The target was the Mth938-like domain-containing protein from Methylophaga.

Target sequence: MKLSEEAVFEFNQIHSYDEQSVTVRQKNTQILKSYDLGFVLTPNQIIENIDVTNIQNLSADTLSALKALAPEVIIFATEAGLSFPLINMAKYFNEQGIGTEFMTLSSACHTYNLLLAEERSVVLLISP

Starting minibinder sequence: MSEEELTREALAAMLEAYREFKKEHPGASKESAILSAKLYGRREYGALSEAVAIAFELFLETIS

Folding the sequences together gives this model.
């Protein structure tokens, strides 16, 4: 599918992924760079120094950082099943007007790019 | 407009947004289209769309 080149050019896009990494086409420059799993991607930022190893127990600092991004939705790329910690985290964000979705890495990457094409404010949290 | 009428309007709008998204992105997954529709609903109807989201997803299961 062909996306609007101007809108896509302004934002970080997902180029490809595998079981160990995600390749991002960086905003404006269009330079491809591969990132090991365990980072946060937004249309405008790539945040590597953030502990997302266990999404069932994200630190208060990590939760605060995600909230500060104030996206329309956070997509959690994870194989984790539903649990009370994840439900409580979702409620925390939902109560502040931030949507939450849990998907596999492949679904999350494809959904991120599609929402980006719709010019939505999306945060992708990629758990290792 | 009554709360019931607004609820029906929100559900209908979200269903239309879902269909439009799938039409514009034929290869898109159901998950992607559902999320796109929910974001549209929240933008247009605020908290009301959150209340109807469950009905929206259940309805899609019956028509897909």
């Amino acid at each position: 599918m062909k996306l609007s080149e101007e809108a896509v050019f302004e934002f970080n896009q997902i180029h490809s992924y595998d079981e160990q990494s995600v390749t991002v086409r960086q905003k404006n420059t269009q330079i491809l760079k591969s990132y090991d799993l365990g980072f946060v991607l937004t249309p405008n930022q790539i945040i590597e120094n953030i502990d997302v190893t266990n999404i069932q127990n994200l630190s208060a600092d990590t939760l605060s950082a995600l909230k500060a991004l104030a996206p329309e939705v956070i997509i959690f790329a994870t194989e984790a099943g539903l649990s009370f910690p994840l439900i409580n985290m979702a409620k925390y964000f939902n109560e502040q007007g931030i949507g939450t979705e849990f998907m596999t890495l492949s679904s999350a990457c494809h959904t991120y790019n599609l929402l980006l094409a719709e010019e939505r404010s999306v945060v992708l949290l990629i758990s290792p | 407009m009554s709360e019931e009428e607004l609820t029906r309007e929100a559900l209908a709008a979200m269903l239309e947004a879902y269909r439009e998204f799938k039409k514009e992105h034929p290869g898109a997954s159901k998950e992607s289209a559902i999320l796109s529709a929910k974001l549209y609903g929240r933008r247009e109807y605020g908290a009301l769309s959150e209340a109807v989201a469950i009905a929206f997803e259940l309805f899609l299961e019956t028509i897909s």

All structures and outcomes described here were computational predictions, not laboratory measurements.

The first mutant carried L39Y in the binder's second helix. Its parent, the starting design, had no reliable placement on the target, so L39 had no assignable contacts. Predicted affinity decreased. The mutant could not be placed reliably either, leaving no contacts to explain the result.

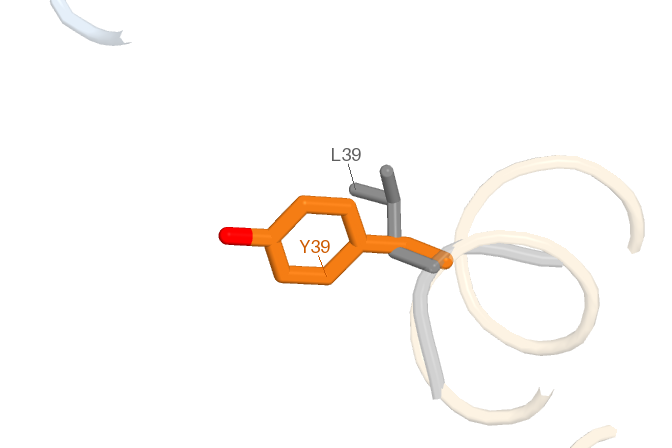
L39Y, with the old binder laid onto the new pose, the old side chain gray and the new one orange; target residues, blue in other close-ups, are too distant to appear. The close-ups each come from a single predicted structure, whose polar contacts are dashed; only those that persist from model to model count as bonds in the text.

L35V shortened another helix 2 leucine in the starting design, again with no known contacts. Computed binding went up sharply, and this mutant became the parent. The binder now adopted a defined pose, with V35 against target E101, on a strand, and T111, on a helix. The compact valine probably fitted between these elements where leucine was too long.

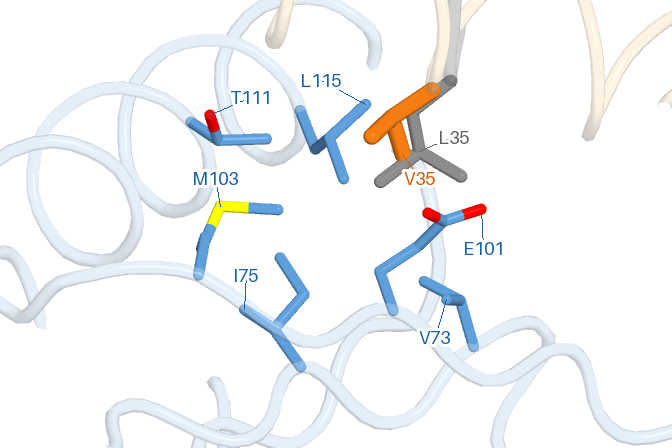
L35V with target V73, E101, M103, T111 and L115.

S32A removed a helix 2 hydroxyl from a serine that touched and hydrogen-bonded to target T111. Predicted affinity increased, and the mutation was carried forward. A32 still rested against T111, suggesting that a small nonpolar contact served better than the hydrogen bond. Alanine's greater helix propensity may also have helped.

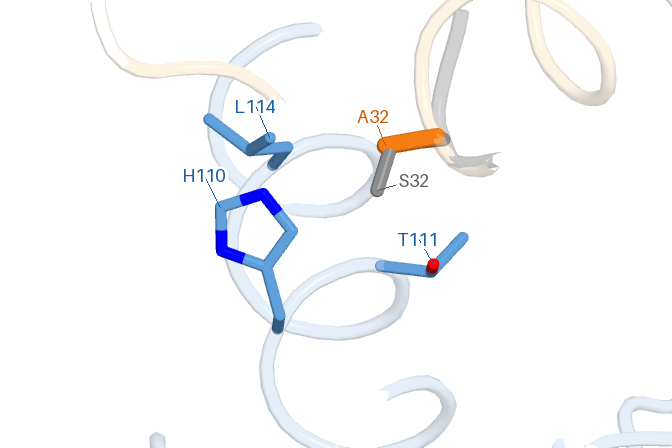
S32A with target H110, T111 and L114.

In the new parent, binder L39 lay against target E72, V73, L115 and R120. With L39F, computed binding fell steeply. F39 reached the same residues, but binder E31 lost its contact with target M103. The larger, rigid ring may have displaced the helix enough to loosen packing two turns away.

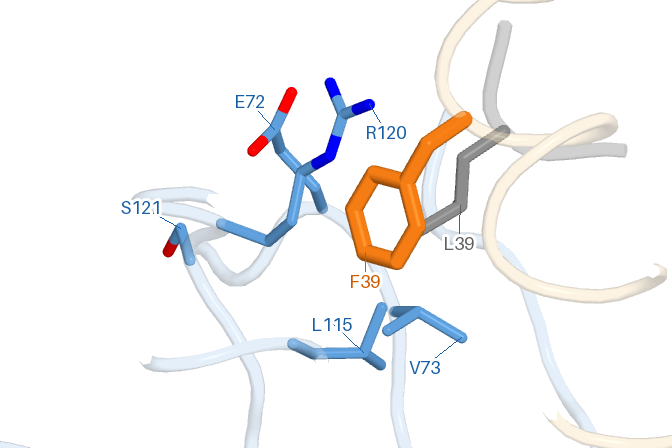
L39F with target E72, V73, L115 and R120.

S36Y replaced a helix 2 serine that only grazed target L115. Computed binding went up, making this mutant the parent. Y36 packed against target L115 and E118, and binder E24 gained a salt bridge with target K2. The ring probably covered a stretch of the target helix that serine was too short to reach.

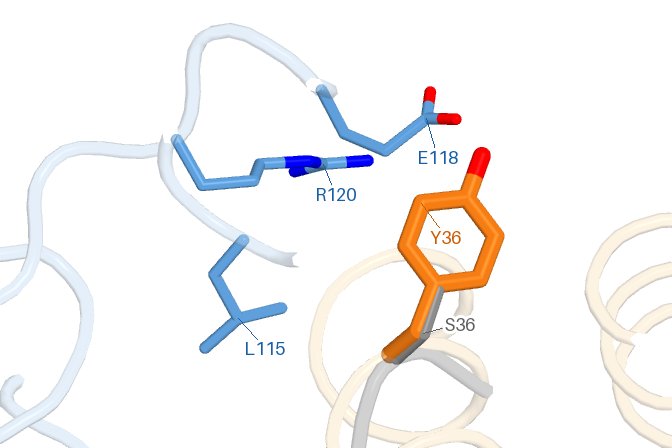
S36Y with target L115, E118 and R120.

A32H put an imidazole ring where the binder's alanine met target T111. A large decrease in predicted affinity followed. The binder no longer had a dependable pose, which suggested that there was too little room for histidine against the target helix.

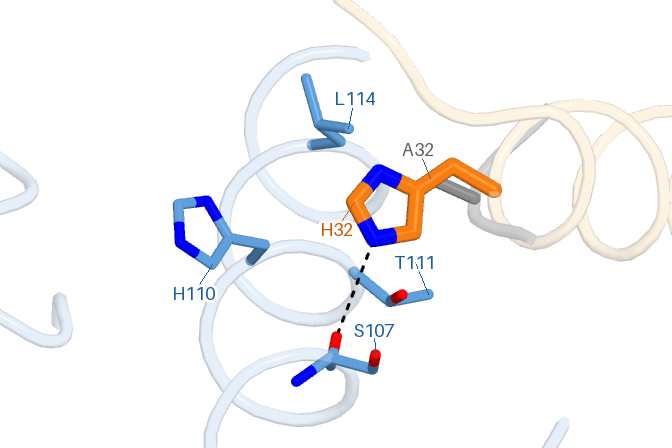
A32H with target S107, H110, T111 and L114.

A28G altered the loop preceding the binder's second helix, where alanine lightly brushed target H110 and L114. Computed binding went down. G28 kept the same marginal contacts, so these did not explain the loss; greater loop flexibility was one possible cause.

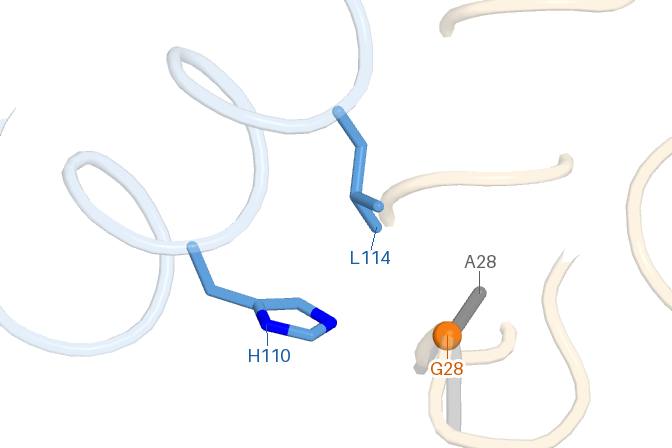
A28G with target H110 and L114.

L39Q introduced a polar amide in place of the leucine lying against target E72, V73, L115 and R120. Predicted affinity decreased greatly, and the mutant could not be placed with confidence. Glutamine was probably a poor partner for the nonpolar target residues V73 and L115. Together with the tyrosine and phenylalanine results, this pointed to a need for both leucine's shape and its hydrophobicity.

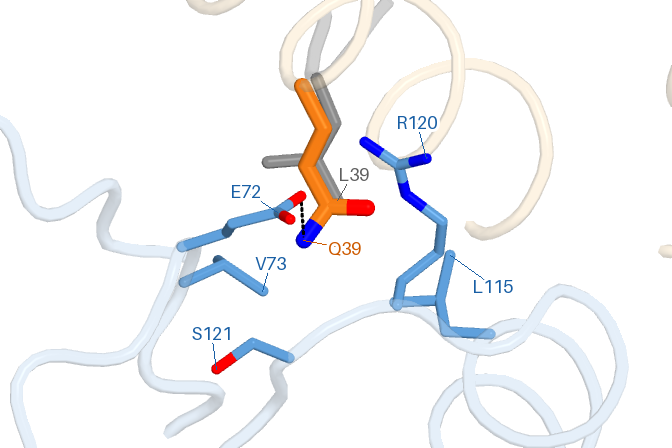
L39Q with target E72, V73, L115 and R120.

A32M exchanged the alanine beside target T111 for a long, flexible, nonpolar side chain. Computed binding dropped sharply, and no reliable pose remained. Because methionine and histidine differ chemically yet had the same effect, while serine and alanine both allowed docking, size was the likely constraint.

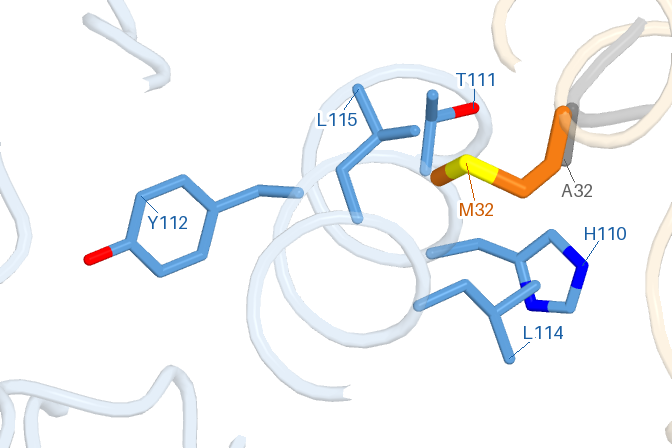
A32M, laid onto the parent's pose, with target H110, T111, Y112, L114 and L115.

F21A removed a ring in the binder's first helix that packed against target L114 and E118. The result was a large loss of predicted affinity. A21 made no consistent target contact. Binder E24 also lost its salt bridge with target K2 and sat near the like-charged target E118, while binder S29 lost its backbone hydrogen bond to target H110. The phenylalanine appeared both to bury surface and to hold neighboring parts of the binder in position.

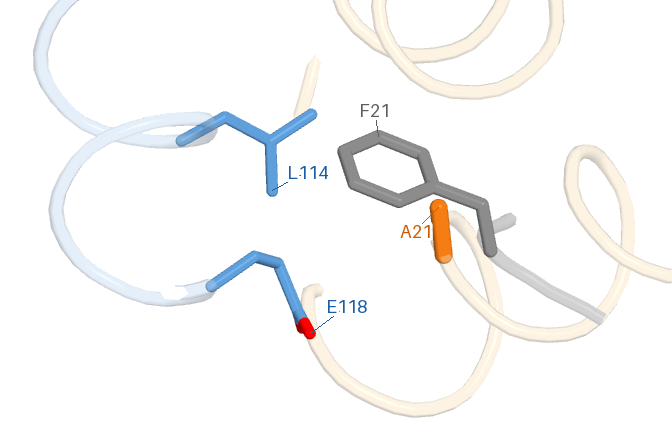
F21A with target L114 and E118.

A28R placed a long, charged side chain at the loop position that skimmed target H110 and L114. Predicted affinity decreased. R28 hydrogen-bonded to target S106 and S107 and lay against H110, and binder A32, V35 and Y36 gained contacts with target L114, L115 and R120, respectively. However, binder E24, S29 and L39 lost their respective salt bridge, backbone hydrogen bond and packing with target K2, H110 and L115. Arginine may have shifted the binder into a less favorable position, with alanine offering a compromise between this bulk and glycine's flexibility.

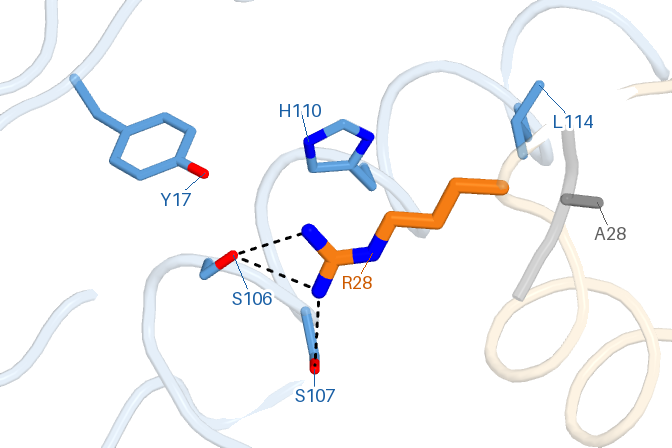
A28R with target S106, S107, H110 and L114.

R42K kept the positive charge of a helix 2 residue in glancing contact with target E72, G97 and G99. Computed binding was essentially unchanged, and the parent was retained. K42 formed hydrogen bonds to the backbone of target E72 and G97, but their benefit may have been offset by the cost of desolvating and ordering the lysine.

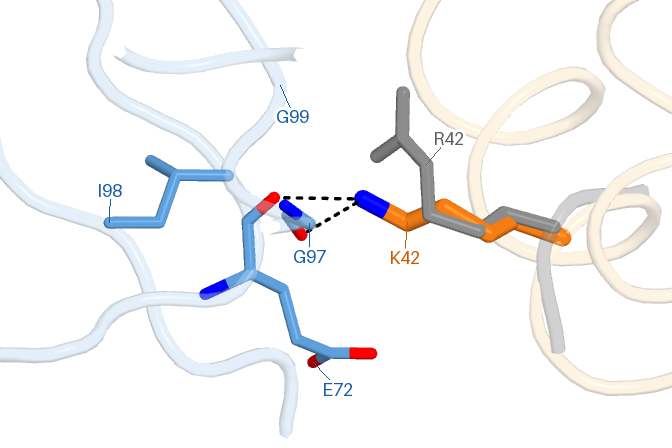
R42K with target E72, G97, I98 and G99.

E24L replaced the helix 1 glutamate that touched target K2 and formed a salt bridge with it. Predicted affinity stayed about level, so the mutation was not kept. L24 made only a faint contact with target E118. The lost salt bridge apparently contributed little, as is common for ion pairs exposed to water.

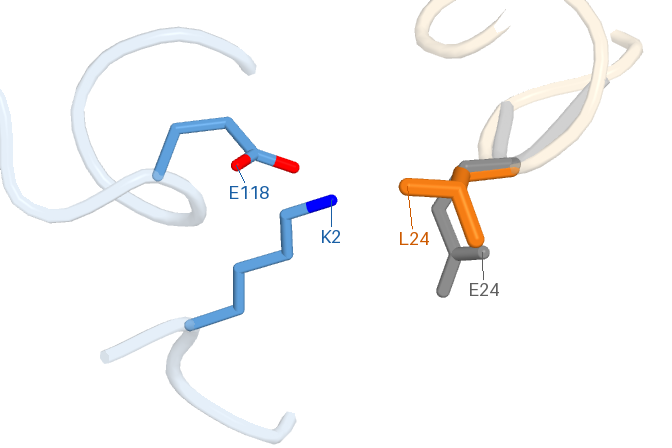
E24L with target K2 and E118.

L48Q changed a leucine in the loop after helix 2 that had no persistent contact with the target. Computed binding went up, and this mutant became the parent. Q48 hydrogen-bonded to the backbone of target E95 and packed against G97. Target G97 also gained a contact with binder A47 and a hydrogen bond from binder R42 to its backbone, although binder L39 lost contact with target R120. The amide probably anchored the loop to exposed backbone at the end of a target helix, which leucine's side chain could not do.

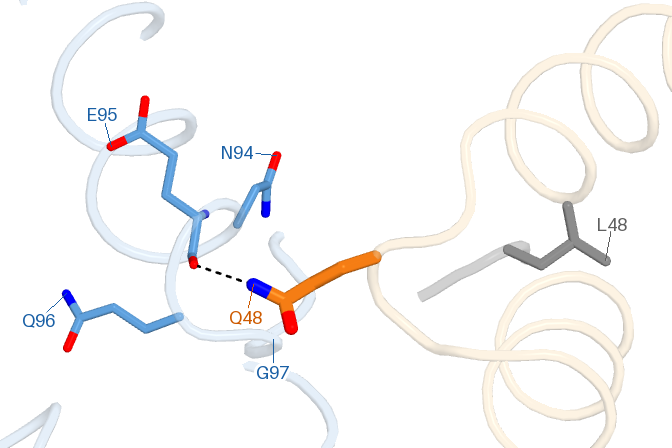
L48Q, with the old binder laid onto the new pose, beside target N94, E95, Q96 and G97.

E24Y substituted an aromatic ring for the glutamate paired with target K2. There was no appreciable change in predicted affinity, and glutamate was retained. Y24 had no stable partner on the target, reinforcing the inference from E24L that the salt bridge was dispensable.

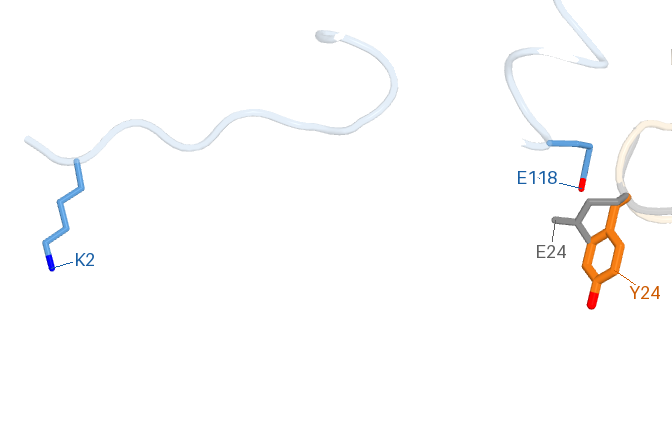
E24Y with target K2 and E118.

R43W replaced a helix 2 arginine that formed a salt bridge with target E72 while lying against the like-charged target R120. Computed binding went down. W43 packed against E72 but lost both the salt bridge and the R120 contact. Those interactions seemingly outweighed any relief from charge repulsion.

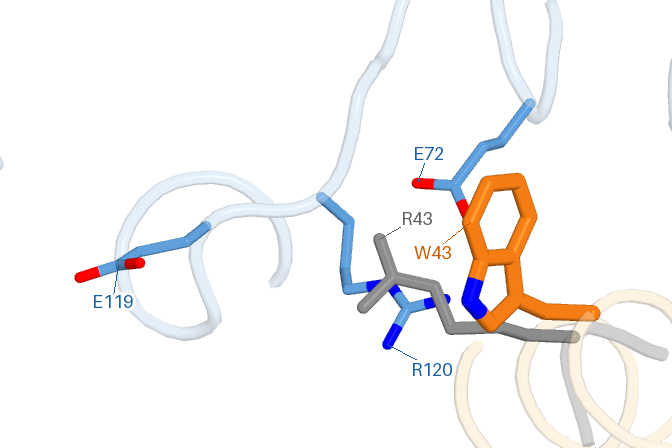
R43W with target E72, E119 and R120.

The best design combined S32A, L35V, S36Y and L48Q. It had a confidently modelled interface and far higher predicted affinity than the starting design.

Final sequence: MSEEELTREALAAMLEAYREFKKEHPGASKEAAIVYAKLYGRREYGAQSEAVAIAFELFLETIS

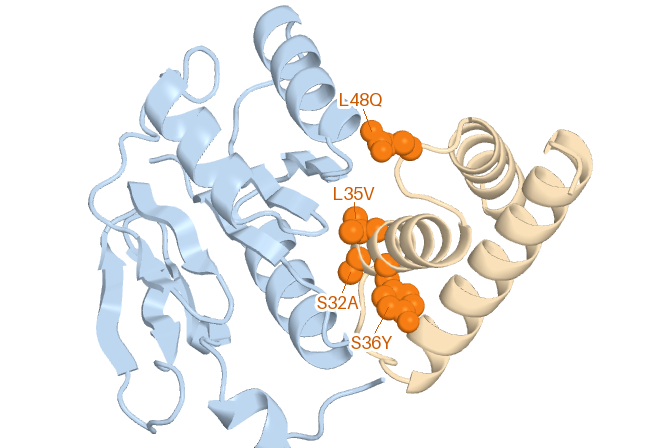
The final complex, with the target pale blue, the binder pale orange and the side chains that differ from the start shown as orange spheres.

Overall, the predictions favored a binder whose second helix fitted closely against the target, with side chains sized to each site. They preferred alanine at binder position 32 against target T111, valine at 35 between target E101 and T111, tyrosine at 36 over target L115 and E118, and leucine at 39 against target V73 and L115. Around this core, they favored phenylalanine at binder position 21 on target L114 and E118, arginine at 43 paired with target E72, and glutamine at 48 reaching the backbone of target E95. Binder positions 24 and 42 tolerated the substitutions tested.

For computed binding, the binder changes to avoid were bulk at 32, the longer leucine at 35, aromatic or polar residues at 39, removal of the ring at 21, tryptophan in place of the charge at 43, and glycine or arginine in place of alanine at 28.